# Changing a minibinder against a DUF6869 protein

The target is a DUF6869 domain-containing protein from Alphaproteobacteria.

Target sequence: MVYHDYYRTYGKAKEAFLDIHADDIETFQFTYDDPDLGLALVTLCASMYDEPDFLFLVSAGPLEDILRKPDQNILARVVAEARKSARFRWMLTGIFLHAISDVTRPVIVLAIGTMTDADPLPPR

Starting binder: MIKFEFTSDLSEEEKERLGRIVSELAEKDKIIKLLVKMHNEAKDPDRKERIENLLINQIQKKYPEYLQ

Co-folded model of the target and the binder:
Amino acid sequence: MVYHDYYRTYGKAKEAFLDIHADDIETFQFTYDDPDLGLALVTLCASMYDEPDFLFLVSAGPLEDILRKPDQNILARVVAEARKSARFRWMLTGIFLHAISDVTRPVIVLAIGTMTDADPLPPR
Amino acid sequence: MIKFEFTSDLSEEEKERLGRIVSELAEKDKIIKLLVKMHNEAKDPDRKERIENLLINQIQKKYPEYLQ
């Protein structure tokens, strides 16, 4: 079989795997009033799953929501996790920075460092 | 019906009791259902333990009557 057929079959399997996660993304809505739980779930997702599209959705949705008005404890945990996990830094690049406050934004930019959303998903 | 099994260093009686509670609550609470799914997919003891702690915390906050 030619390479193009293999990659198209792989792409279809990856899309089916993202469908398995559809309920997972929606379930994060129930952590709106519990950002400690939401952040714990985000960091678990980063450590357990290798799908860049899924991790981007977790970043652009739940993680961004957590960081709109984070308290000091949440912000400290985010900074600490970014120092420990290249994957979490990569996920922070998925946040729409204009959606978060002027006070929080510089902290997140510094935590991201030189990572960009053009980088491949780092290994676990 | 698949019973949830805690892997934490708890007594066998506590693991059986908490496992039944989680199995029941996963049918009606989406957070608990997600945590059960993630527990099934976790491949190492440290991640399983983190998920088990989150399950206990969730039960304590929303369903403390189950822990009587």
């Amino acid at each position: 079989m030619v390479y193009h057929d293999y990659y198209r079959t792989y792409g279809k399997a990856k899309e089916a795997f993202l469908d398995i996660h559809a309920d997972d993304i929606e379930t994060f809505q129930f952590t709106y009033d519990d950002p400690d739980l939401g952040l714990a779930l985000v960091t678990l997702c980063a450590s357990m799953y290798d799908e860049p599209d899924f991790l981007f959705l977790v970043s652009a949705g739940p993680l961004e929501d957590i960081l709109r008005k984070p308290d000091q404890n949440i912000l400290a945990r985010v900074v600490a996790e970014a120092r420990k996990s290249a994957r979490f830094r990569w996920m922070l690049t998925g946040i729409f920075l204009h959606a978060i406050s002027d006070v929080t934004r510089p902290v997140i930019v510094l935590a991201i460092g030189t990572m960009t959303d053009a980088d491949p998903l780092p290994p676990r | 019906m698949i019973k949830f099994e805690f892997t934490s260093d708890l007594s066998e009686e506590e693991k059986e009791r908490l496992g039944r509670i989680v199995s029941e609550l996963a049918e009606k609470d989406k957070i608990i259902k997600l945590l059960v799914k993630m527990h099934n997919e976790a491949k190492d003891p440290d991640r399983k333990e983190r998920i088990e702690n989150l399950l206990i915390n969730q039960i304590q906050k929303k369903y403390p009557e189950y822990l009587q």

All structures and binding effects here are computed, and only experiments could confirm them.

1. What does E41Y do to the starting binder, our first parent? E41, in the binder's second helix, hydrogen-bonds to the target's Y49. Predicted binding is far weaker with tyrosine, and no reliable complex emerges. The bulky ring probably cannot reproduce the carboxylate's hydrogen bond.

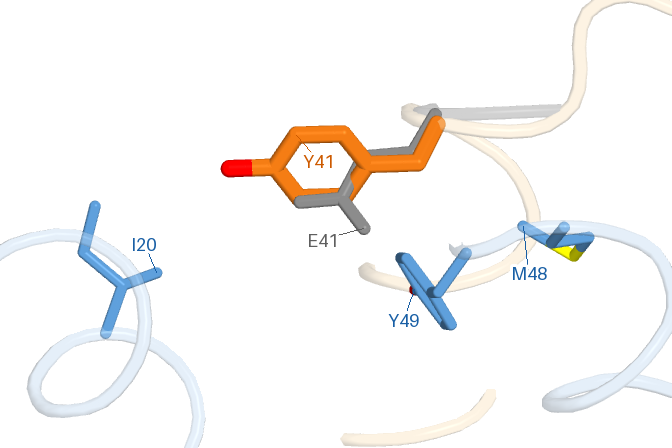
E41Y laid onto the parent's pose near target I20, M48 and Y49, with the old side chain gray, the new one orange and target residues blue. These views use one predicted model apiece and draw its polar contacts as dashes; a bond that most other predictions lack is treated as absent in the text.

2. How does K61N fare? K61, in the binder's third helix, forms a salt bridge with D34 in a target loop. The variant ranks far worse, and its placement is uncertain. Asparagine is short and neutral, so it presumably gives up that charge pairing.

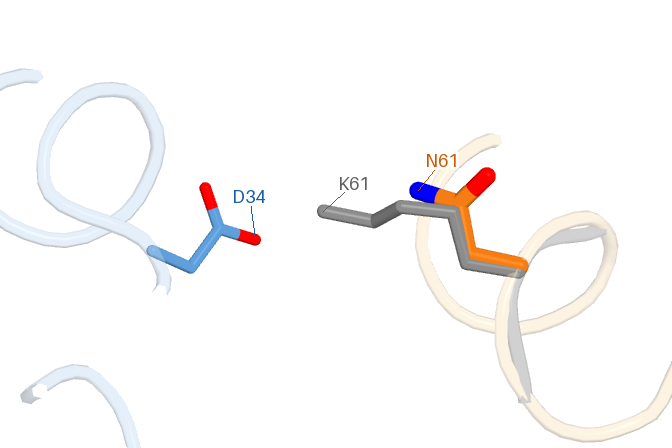
K61N laid onto the parent's pose, with target D34.

3. What about E41R? The binder's glutamate, partner to target Y49, becomes a longer, positive residue. This is predicted to diminish binding sharply, leaving no trustworthy pose. Arginine normally donates hydrogen bonds, whereas this spot may need an acceptor.

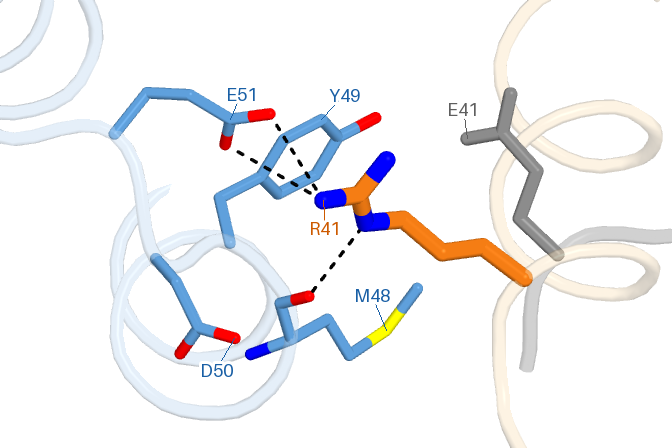
E41R with target M48, Y49, D50 and E51.

4. What happens with A42G? A42 sits in a binder loop and touches the target's M48. The change is predicted to be harmful, and the binding mode is unresolved. Glycine removes the contacting methyl group and may also loosen the loop.

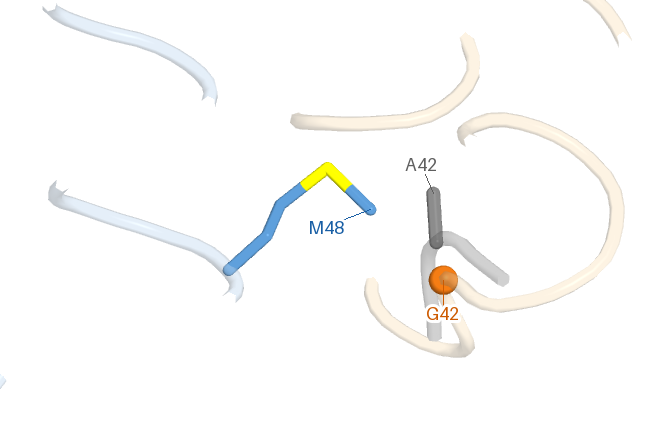
A42G with target M48.

5. Where does I31K lead? I31, in the binder's second helix, nestles against target T27, F30 and L37. Predicted binding is much weaker, with no dependable arrangement of the chains. Putting a charge on this largely oily patch is probably costly.

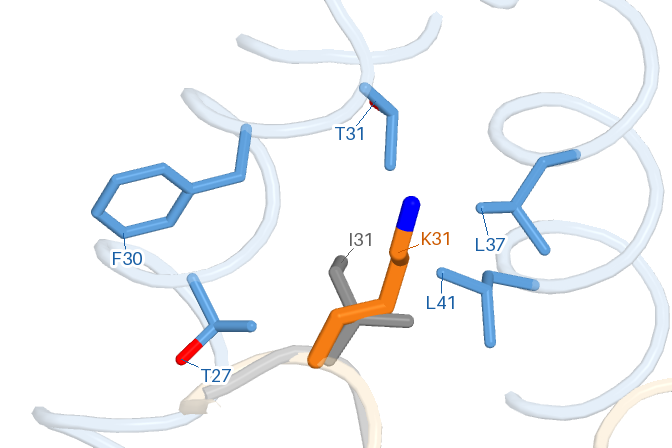
I31K laid onto the parent's pose, with target T27, F30, T31, L37 and L41.

6. How does K61Y compare with the parent? This step swaps the binder lysine that pairs with target D34 for an aromatic ring. It ranks far worse and cannot be placed with confidence. Tyrosine and asparagine differ in size but both lack a positive charge, which points to the salt bridge as the important loss.

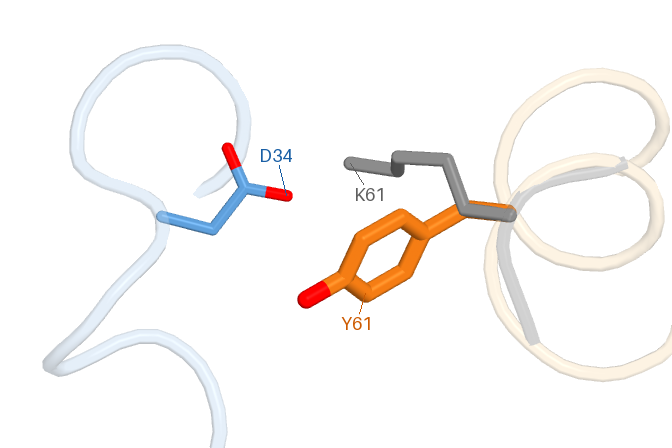
K61Y laid onto the parent's pose, with target D34.

7. What comes of I2F+K30P? The binder's I2, in a loop, has no lasting contact with the target, while K30, in the second helix, leans on target F30. The pair is predicted to boost binding greatly and becomes the parent. F2 makes no stable contact either, and P30 still meets F30. Binder K37 trades close packing with target D24 for contact with I20, and binder E41 gains a hydrogen bond to target H21. Proline may suit the aromatic ring and steady the helix's beginning, but neither change is tested alone, so the credit cannot be divided.

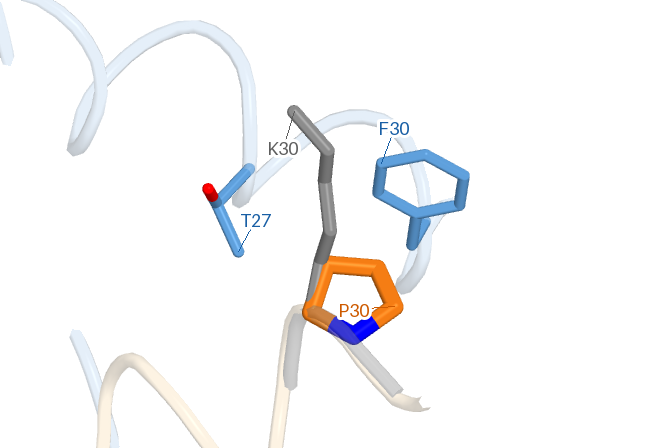
K30P with target T27 and F30.

8. What is the effect of E41G? The binder's E41 now hydrogen-bonds to target H21 and Y49 and also rests against Y49. With glycine, predicted binding is far weaker and the pose is in doubt. Removing the side chain fares badly, just as enlarging it did, suggesting that glutamate's particular chemistry matters.

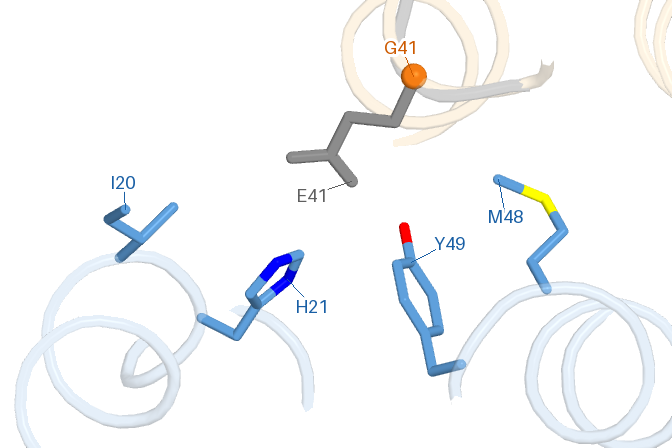
E41G laid onto the parent's pose, with target I20, H21, M48 and Y49.

9. How does P30R play out? The binder's P30 lies against target F30. Arginine ranks far worse, yielding no convincing complex. Like the original lysine, it is long, charged and flexible, so this spot seems to prefer a compact, rigid, nonpolar residue.

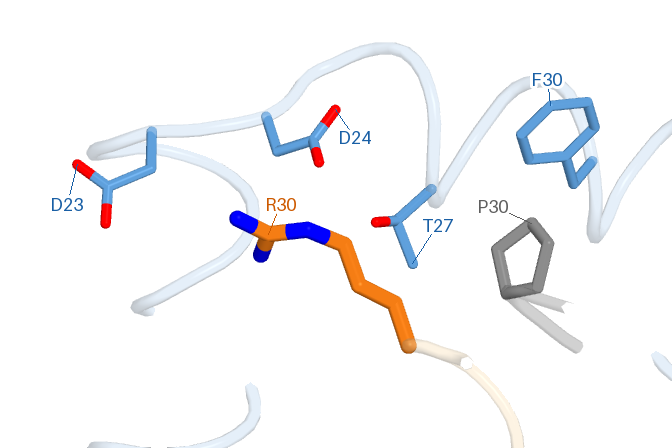
P30R with target D23, D24, T27 and F30.

10. What follows from K37E? K37, in the binder's second helix, makes a salt bridge with target D24, hydrogen-bonds to the backbone of I20, and touches I20 and H21. Reversing its charge is predicted to be very harmful, and no firm pose results. Glutamate would likely repel D24, and its side chain cannot donate that hydrogen bond.

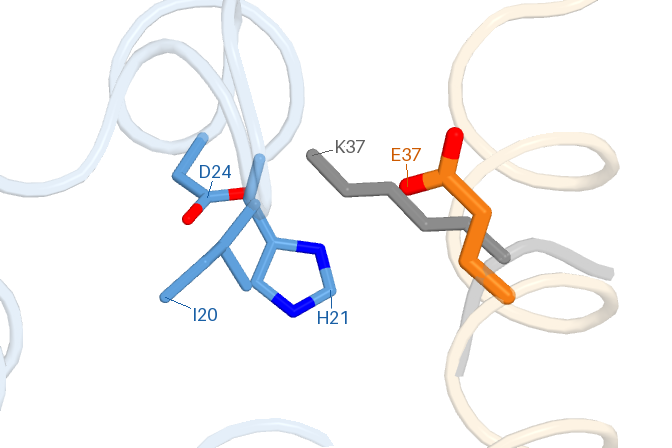
K37E with target I20, H21 and D24.

11. What does R50L bring? R50, in the binder's third helix, hydrogen-bonds to target T43 and lies along L44. Predicted binding is stronger, and the change carries forward. L50 keeps the L44 contact without the hydrogen bond. Binder I31 gains contact with target L37, while binder A42 and R47 lose their packing with target M48 and S47, respectively. Matching leucine to leucine plausibly outweighs these losses.

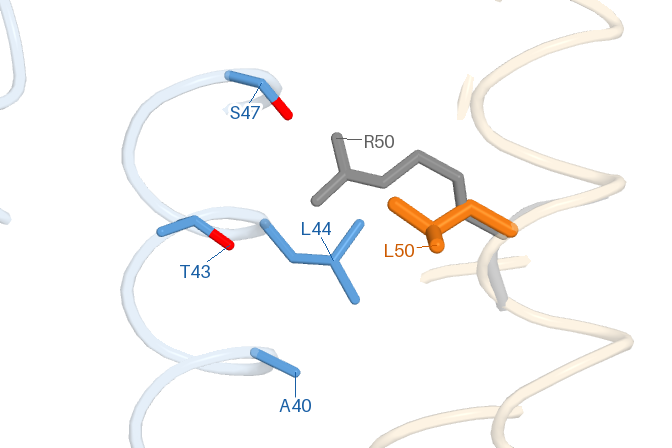
R50L with target A40, T43, L44 and S47.

12. What about L34R+L35E? Both leucines are in the binder's second helix. L34 touches target D24, T27 and L41, and L35 touches L41 in the starting model. The pair is predicted to diminish binding severely, with no credible docking. Two charges beside the hydrophobic L41 are a likely cause, though either change could be responsible.

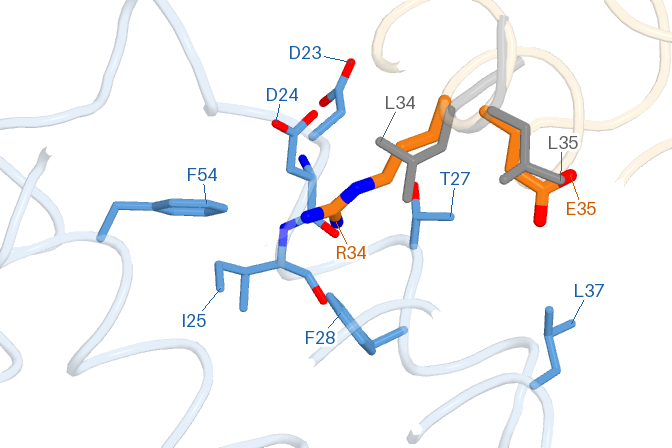
L34R+L35E laid onto the parent's pose, with target D23, D24, I25, T27, F28, L37 and F54.

13. How does the binder respond to I31A? Its I31 currently sits against target F30 and L37. Alanine ranks far worse, and the interface is poorly defined. Together with I31K, this suggests that the position needs both nonpolar character and enough bulk to fill the space.

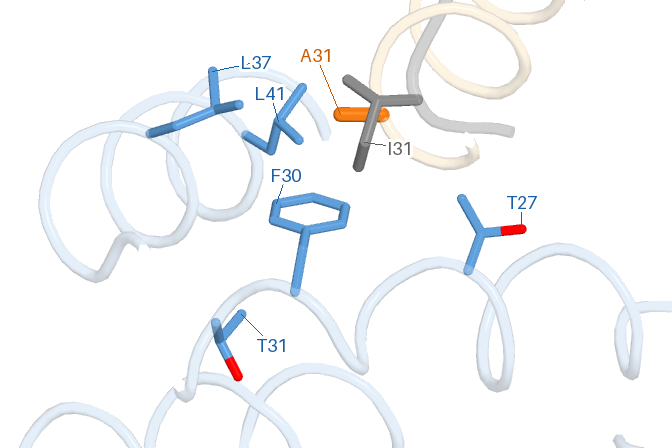
I31A with target T27, F30, T31, L37 and L41.

14. What happens with R47P? R47, in the binder's third helix, starts out hydrogen-bonded to target S47, but in the current parent it only touches M48. The change is predicted to be helpful and joins the parent. P47 retains the M48 contact, and binder A42 regains its own. Proline may offer methionine a compact nonpolar surface while stiffening the early part of the helix.

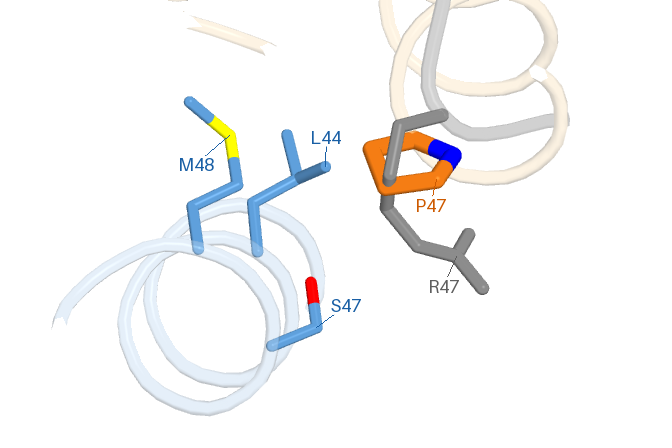
R47P with target L44, S47 and M48.

15. Does L34M make a difference? The binder's L34 contacts target D24, T27 and L41. Methionine is predicted to be harmless, ranking about level, so the parent keeps leucine. M34 holds on to D24 and T27 and exchanges L41 for F28. A similarly sized hydrophobic residue apparently does the same job.

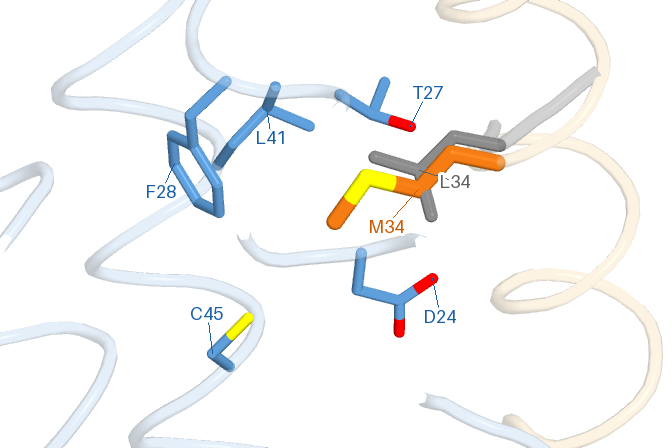
L34M with target D24, T27, F28, L41 and C45.

16. Where does K37S take the design? The binder's K37 pairs with target D24, touches I20 and hydrogen-bonds to its backbone. Predicted binding is weaker with serine, and the binder shifts. S37 meets target A13, binder L34 leaves target D24 and T27 for A16, F17 and I20, and binder P30 loses target F30. The lysine's charge and reach seem to hold the helix in position.

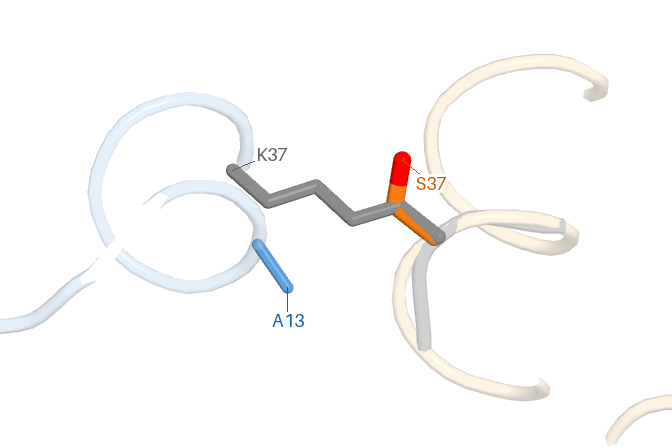
K37S with target A13, the parent binder laid onto the new pose.

17. What is the result of A42I? The binder's A42 is again touching target M48. Isoleucine ranks worse and is not kept. It still reaches M48, but binder P47 loses that contact, and binder M38 trades target C45 for L41. The branched side chain may crowd its neighbors, so alanine looks like a good fit between too little and too much.

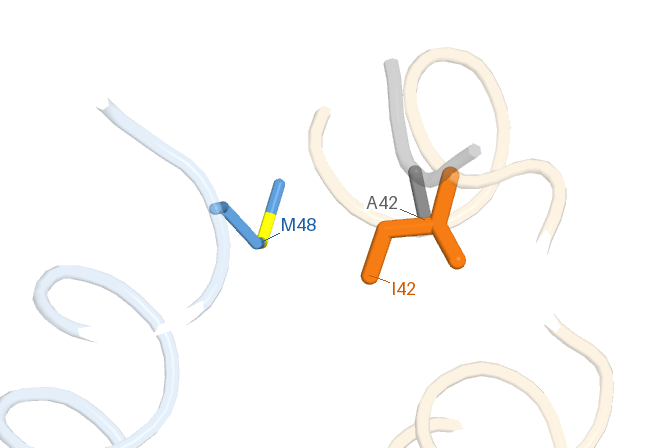
A42I with target M48.

The best design overall comes from step 14 and carries I2F+K30P+R47P+R50L. It ranks far better than the start, and its interface is predicted with confidence.

Final binder: MFKFEFTSDLSEEEKERLGRIVSELAEKDPIIKLLVKMHNEAKDPDPKELIENLLINQIQKKYPEYLQ

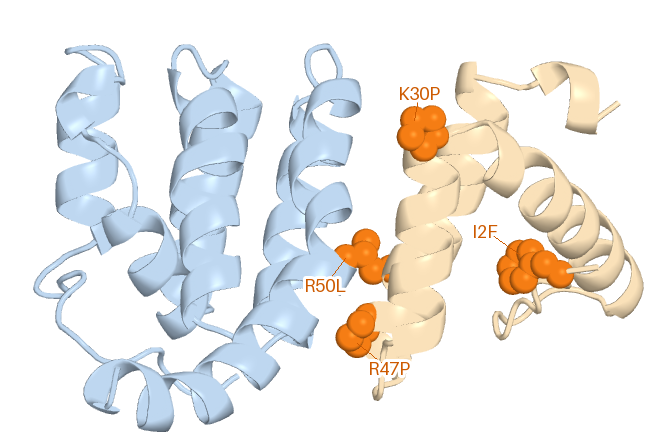
The final complex, with the target pale blue, the binder pale orange and side chains that differ from the start as orange spheres.

For this target, the predictions favor a hydrophobic face on the binder's second and third helices. Position 31 needs a substantial nonpolar side chain against target F30 and L37, position 34 accepts leucine or methionine, and leucine beats arginine at position 50, beside target L44. Compact residues suit the margins: binder P30 at target F30, and binder A42 and P47 at target M48. Binder M38, I51 and L54 complete the face across the target's L37 to M48 stretch, although no step varies them.

Around that face, the models favor keeping three charged binder residues: K37 for target D24 and the I20 backbone, E41 for target H21 and Y49, and K61 for target D34. Every replacement tried at these positions is predicted to weaken binding. The predictions also argue against putting charges into the hydrophobic center, shrinking binder I31, or swapping binder A42 for glycine or a bulky branched residue.